Interviewer: The target is a CSD domain-containing protein: MPTGTVKWFNTTKGYGFIAPEGGGSDVFVHISAVERSGLTGLADDQKVSFELAEGRDGRQMASDLKLL

The starting antibody Fv, numbered sequentially along each chain, is: VH: QVQLLESGGKLVKPGGSLRLSCAASGFTIDDYLMIWIRQAPGKGLEWISYIFADLDVGIYADSLMGRFTISRDNAKNSLYLQMNSLRTEDTAVYYCARRKLQRNSKGESETFIDHWGQGTLVTVSS VL: DIVMTQSPLSLPVTPGEPASISCRSSQSLLSTNGKTYFEWYLQKPGQSPQLLIYLVSKRYSGVPDRFSGSGSGTDFTLKISRVEAEDAGVYYCMQMNIRSITFGGGTKVEIK

All structures and binding effects here are predictions, with no binder made or assayed.

What do heavy-chain p.Asp54Gln and p.Ser109Asn do together?

Designer: The design ranks far lower than the start. Asn109 keeps the hydrogen bond to target Glu54, but neutral Gln54 rests against target Arg56 without aspartate's salt bridge. That loss may matter, though neither substitution is isolated.

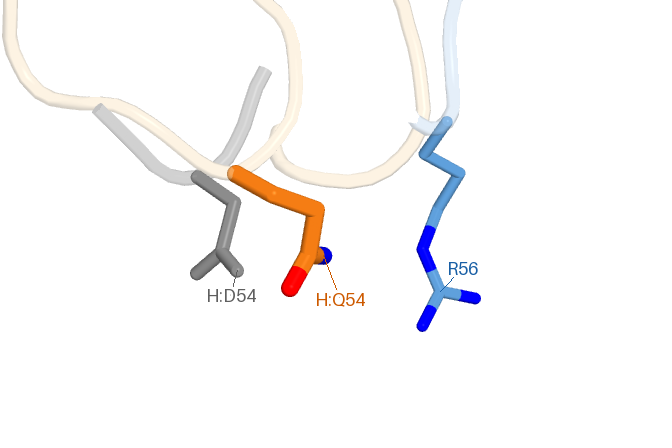
Heavy-chain p.Asp54Gln beside target Arg56, with the old side chain gray, the new one orange and the target blue. Dashes in these pictures mark polar contacts in a single prediction; the text follows the consensus of the predictions, so the two can differ.

Interviewer: What about heavy-chain p.Ser109Glu with light-chain p.Ile98Val?

Designer: Predicted affinity falls sharply. No reliable binding arrangement emerges, so explanations are tentative: Glu109 might repel target Glu54, while valine shortens a side chain that lay against target Phe17, Phe28 and Arg59.

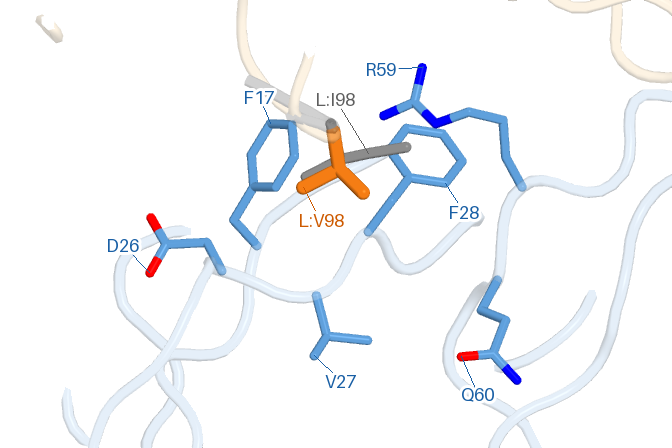
Light-chain p.Ile98Val with target Phe17, Phe28 and Arg59.

Interviewer: And light-chain p.Met96His?

Designer: The modelled interface improves, making this the running best. Neither side chain touches the target consistently, but heavy-chain Arg99 gains a hydrogen bond to the backbone of target Asp57, suggesting an indirect effect.

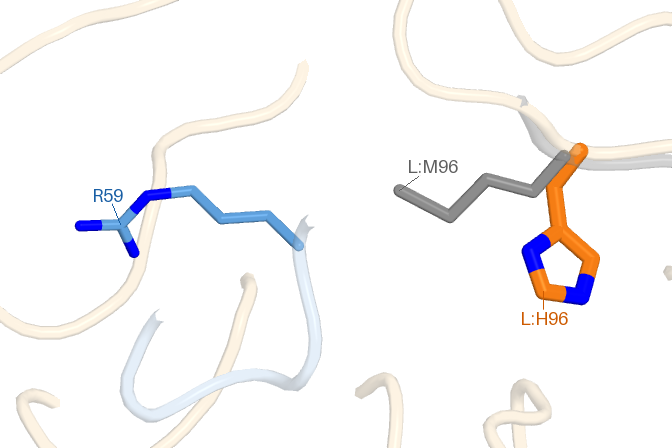
Light-chain p.Met96His with target Arg59.

Interviewer: How does adding heavy-chain p.Thr111Gln fare?

Designer: The ranking is essentially unchanged, so threonine stays. Glutamine makes fuller contact with target Gly58. Elsewhere, new hydrogen bonds to target Arg56 may be offset by losses, including that arginine's salt bridge with heavy-chain Asp54.

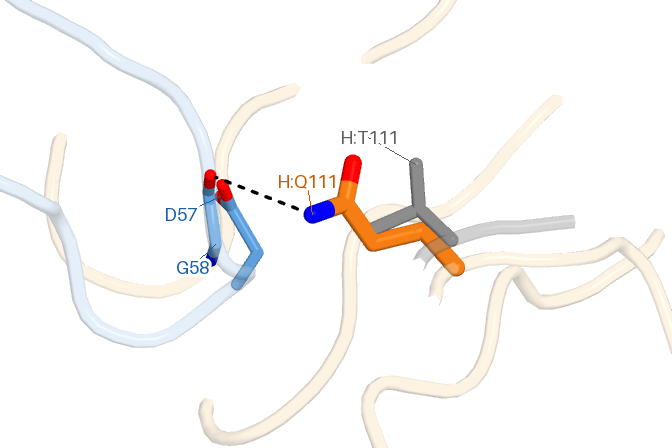
Heavy-chain p.Thr111Gln with target Asp57 and Gly58.

Interviewer: What happens with heavy-chain p.Ala53Glu?

Designer: The modelled interface deteriorates greatly. Alanine nestles against target Asp57, its backbone hydrogen-bonding to that residue and target Arg59. Glutamate touches target Arg56 and bonds to the Asp57 backbone, but loses the Arg59 link. A larger, acidic side chain probably fits poorly beside the aspartate.

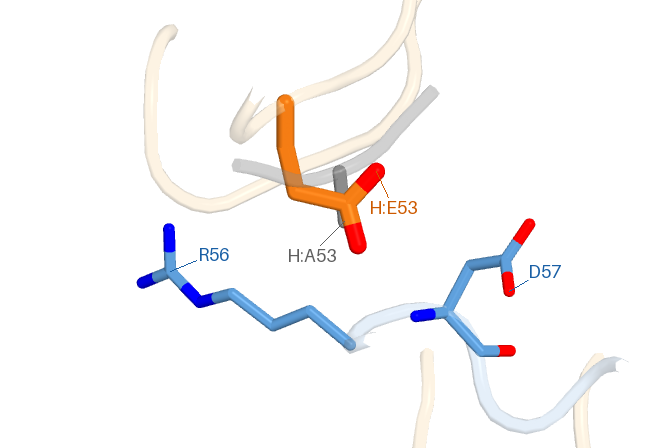
Heavy-chain p.Ala53Glu with target Arg56 and Asp57.

Interviewer: And heavy-chain p.Asp54Tyr with p.Leu101Glu?

Designer: That design ranks far below the running best. The antibody sits differently: position 54 leaves target Arg56 for Tyr15, and position 101 leaves target Asp57 and Gly58 for Asn10, Thr11 and Thr12. Removing a salt bridge and bringing an acid toward Asp57 could both disfavor the earlier arrangement.

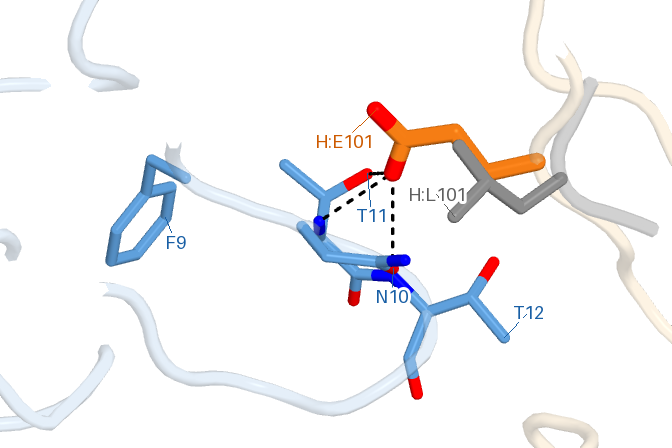
Heavy-chain p.Leu101Glu with target Asn10, Thr11 and Thr12, the old binder overlaid on the new pose.

Interviewer: What comes of heavy-chain p.Asp30Glu and p.Ser109Met?

Designer: A large fall in predicted affinity. Position 30 only grazes target Arg56 either way, while methionine gives up serine's hydrogen bond to target Glu54. The salt bridge from heavy-chain Asp54 to target Arg56 also goes, so several lost polar contacts may contribute.

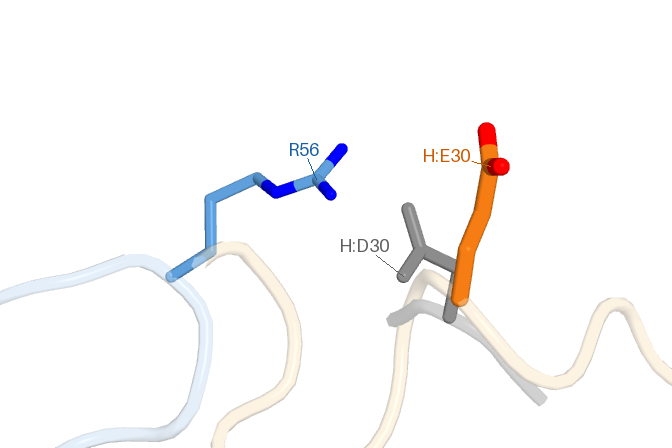
Heavy-chain p.Asp30Glu with target Arg56.

Interviewer: How about heavy-chain p.Val57Ile with light-chain p.Thr32Leu?

Designer: Predicted affinity rises, and both join the running best. Where threonine skimmed the surface, Leu32 settles against target Pro20, Phe50 and Leu52, a nonpolar patch that plausibly suits it. Ile57 keeps valine's contact with target Tyr15, though not Phe28 in this model. Heavy-chain Arg99 also gains a salt bridge to target Asp57. Neither substitution can take sole credit.

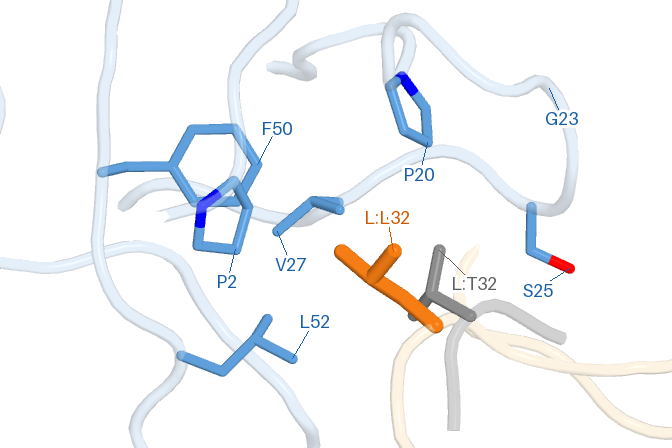
Light-chain p.Thr32Leu with target Pro20, Phe50 and Leu52.

Interviewer: What do heavy-chain p.Ile59Lys and p.Arg99His do?

Designer: They make the modelled interface deteriorate markedly. The shorter His99 loses arginine's hydrogen bond and salt bridge to target Asp57, and position 59 trades target Tyr15 for Phe17. Either change could be costly.

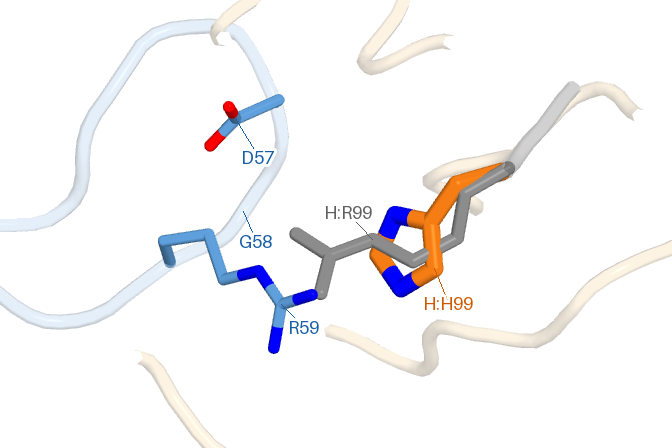
Heavy-chain p.Arg99His with target Asp57, Gly58 and Arg59.

Interviewer: And heavy-chain p.Leu101Ser with light-chain p.Ser31Gln?

Designer: This design ranks higher and becomes the running best. The longer Gln31 lies against target Ser25, which serine hardly reached. Ser101 surrenders most of leucine's contact with target Asp57 and Gly58. A small polar residue may suit that loop, but the two effects cannot be separated.

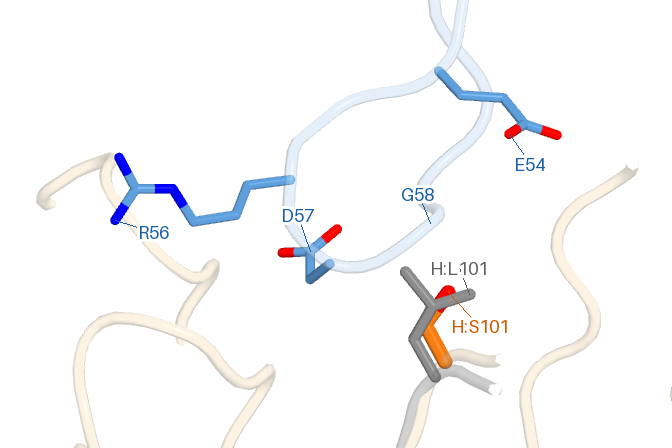
Heavy-chain p.Leu101Ser with target Asp57 and Gly58.

Interviewer: What about heavy-chain p.Phe52Tyr?

Designer: Predicted affinity falls steeply. Both rings meet target Phe28 and Arg59, so these contacts do not explain it. The added hydroxyl may disturb the wider fit, since light-chain Ile98 loses target Phe17.

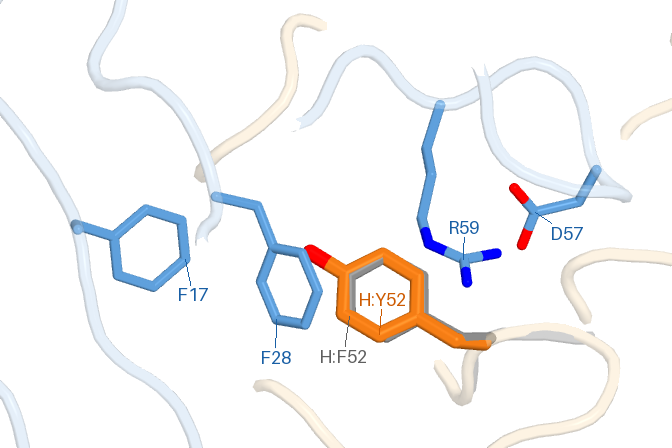
Heavy-chain p.Phe52Tyr with target Phe17, Phe28 and Arg59.

Interviewer: How do heavy-chain p.Ser101Leu and light-chain p.Gln31His fare?

Designer: Together they rank far lower. Leucine regains target Asp57 and Gly58, but heavy-chain Arg99 loses its hydrogen bond to the Asp57 backbone, and position 31 shifts from target Ser25 to Gln60. The restored contacts apparently do not compensate.

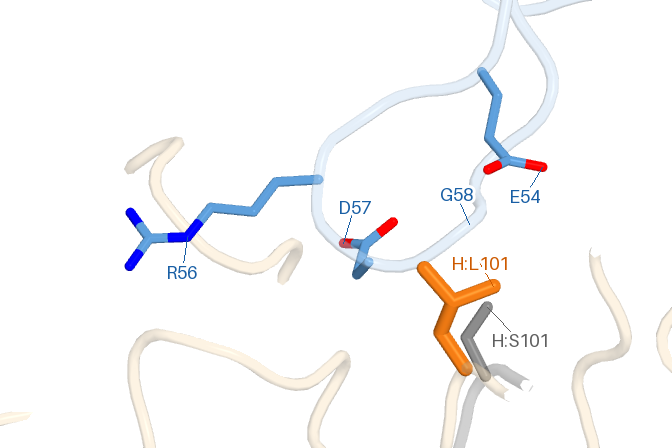
Heavy-chain p.Ser101Leu with target Asp57 and Gly58.

Interviewer: And heavy-chain p.Ile113Leu with light-chain p.Arg99Glu?

Designer: The modelled interface deteriorates. Reversing the light-chain charge swaps a salt bridge with target Asp26 for one with target Lys7, but the like-charge neighbor merely switches from Lys7 to Asp26. Position 113 has no consistent target contact either way, leaving the cause unclear.

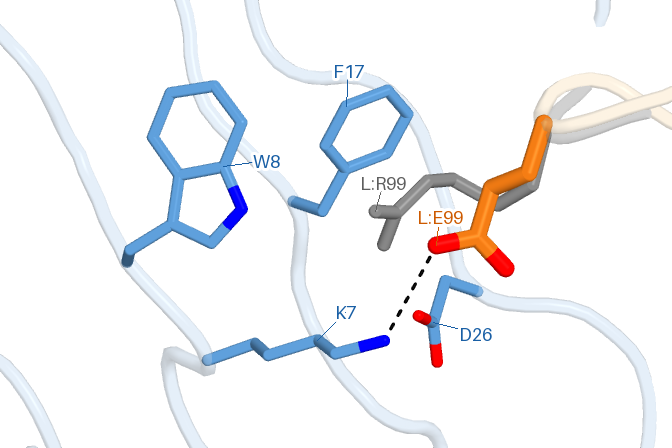
Light-chain p.Arg99Glu with target Lys7, Phe17 and Asp26.

Interviewer: What does light-chain p.Arg99Thr do alone?

Designer: Predicted affinity holds roughly level, and the running best keeps arginine. Threonine still touches target Phe17. Losing both the attraction to target Asp26 and the repulsion from target Lys7 may balance out.

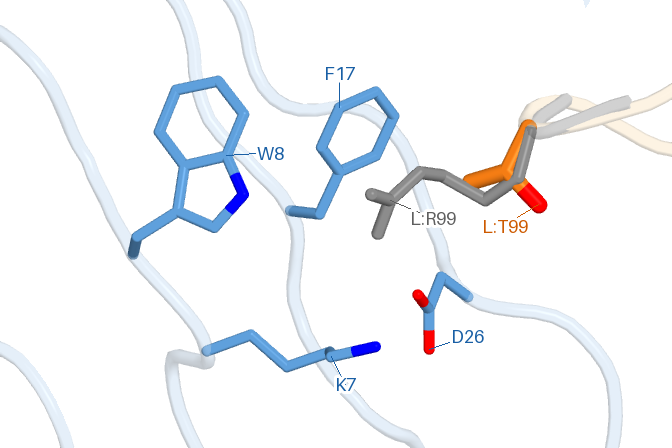
Light-chain p.Arg99Thr with target Lys7, Phe17 and Asp26.

Interviewer: And heavy-chain p.Leu55Ser with p.Ser109Arg?

Designer: The design ranks lower. Arg109 replaces the hydrogen bond to target Glu54 with a salt bridge, but little Ser55 loses leucine's contacts with target Phe28, His30 and Arg59. The lost packing may outweigh the new charge pair.

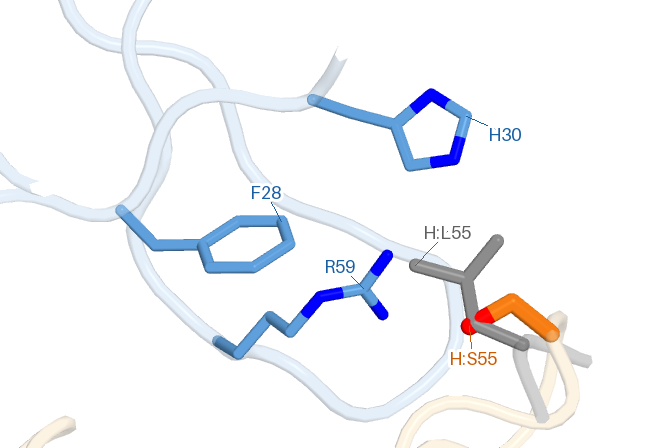
Heavy-chain p.Leu55Ser with target Phe28, His30 and Arg59.

Interviewer: Which design ranks highest overall?

Designer: The one carrying heavy-chain p.Val57Ile and p.Leu101Ser with light-chain p.Ser31Gln, p.Thr32Leu and p.Met96His. It ranks far above the start, and its interface is confidently predicted. Its sequence is: VH: QVQLLESGGKLVKPGGSLRLSCAASGFTIDDYLMIWIRQAPGKGLEWISYIFADLDIGIYADSLMGRFTISRDNAKNSLYLQMNSLRTEDTAVYYCARRKSQRNSKGESETFIDHWGQGTLVTVSS VL: DIVMTQSPLSLPVTPGEPASISCRSSQSLLQLNGKTYFEWYLQKPGQSPQLLIYLVSKRYSGVPDRFSGSGSGTDFTLKISRVEAEDAGVYYCMQHNIRSITFGGGTKVEIK

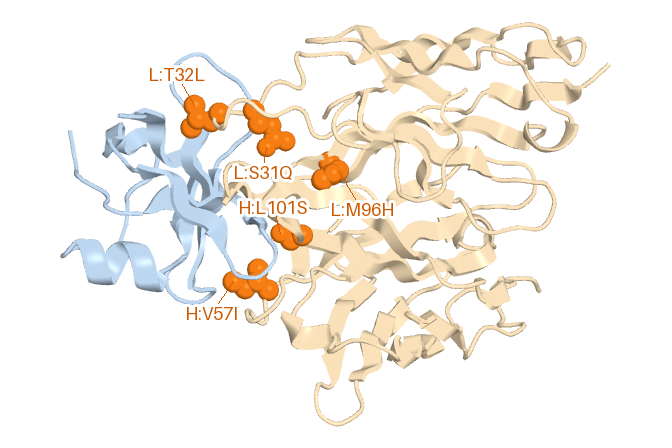
The final complex, with the target pale blue, the binder pale orange and side chains differing from the start as orange spheres.

Interviewer: What does this target want from a binder?

Designer: The predictions favor nonpolar cover for the target's aromatic strand residues, Tyr15, Phe17 and Phe28, supplied by heavy-chain Phe52, Leu55, Ile57 and Ile59 and light-chain Ile98. Light-chain Leu32 covers another nonpolar patch, target Pro2, Phe50 and Leu52 in the final model, while polar light-chain Gln31 and Asn97 meet target Ser25.

From target Glu54 to Arg59, they favor matched charges and hydrogen bonds. Heavy-chain Asp30 and Asp31 pair with target Arg56, and heavy-chain Asp54 now pairs with target Arg59. Heavy-chain Ser109 bonds to target Glu54, and heavy-chain Arg99 to the backbone of target Asp57, perhaps helped by light-chain His96. Small residues occupy heavy-chain positions 53 and 101. Light-chain position 99, between opposite target charges, tolerates neutral threonine.

The clearest things to avoid are glutamate at heavy-chain 53 and tyrosine at heavy-chain 52. Replacing heavy-chain Asp54, Leu55, Arg99 or Ser109 also looks unfavorable, though those predictions all come from paired substitutions.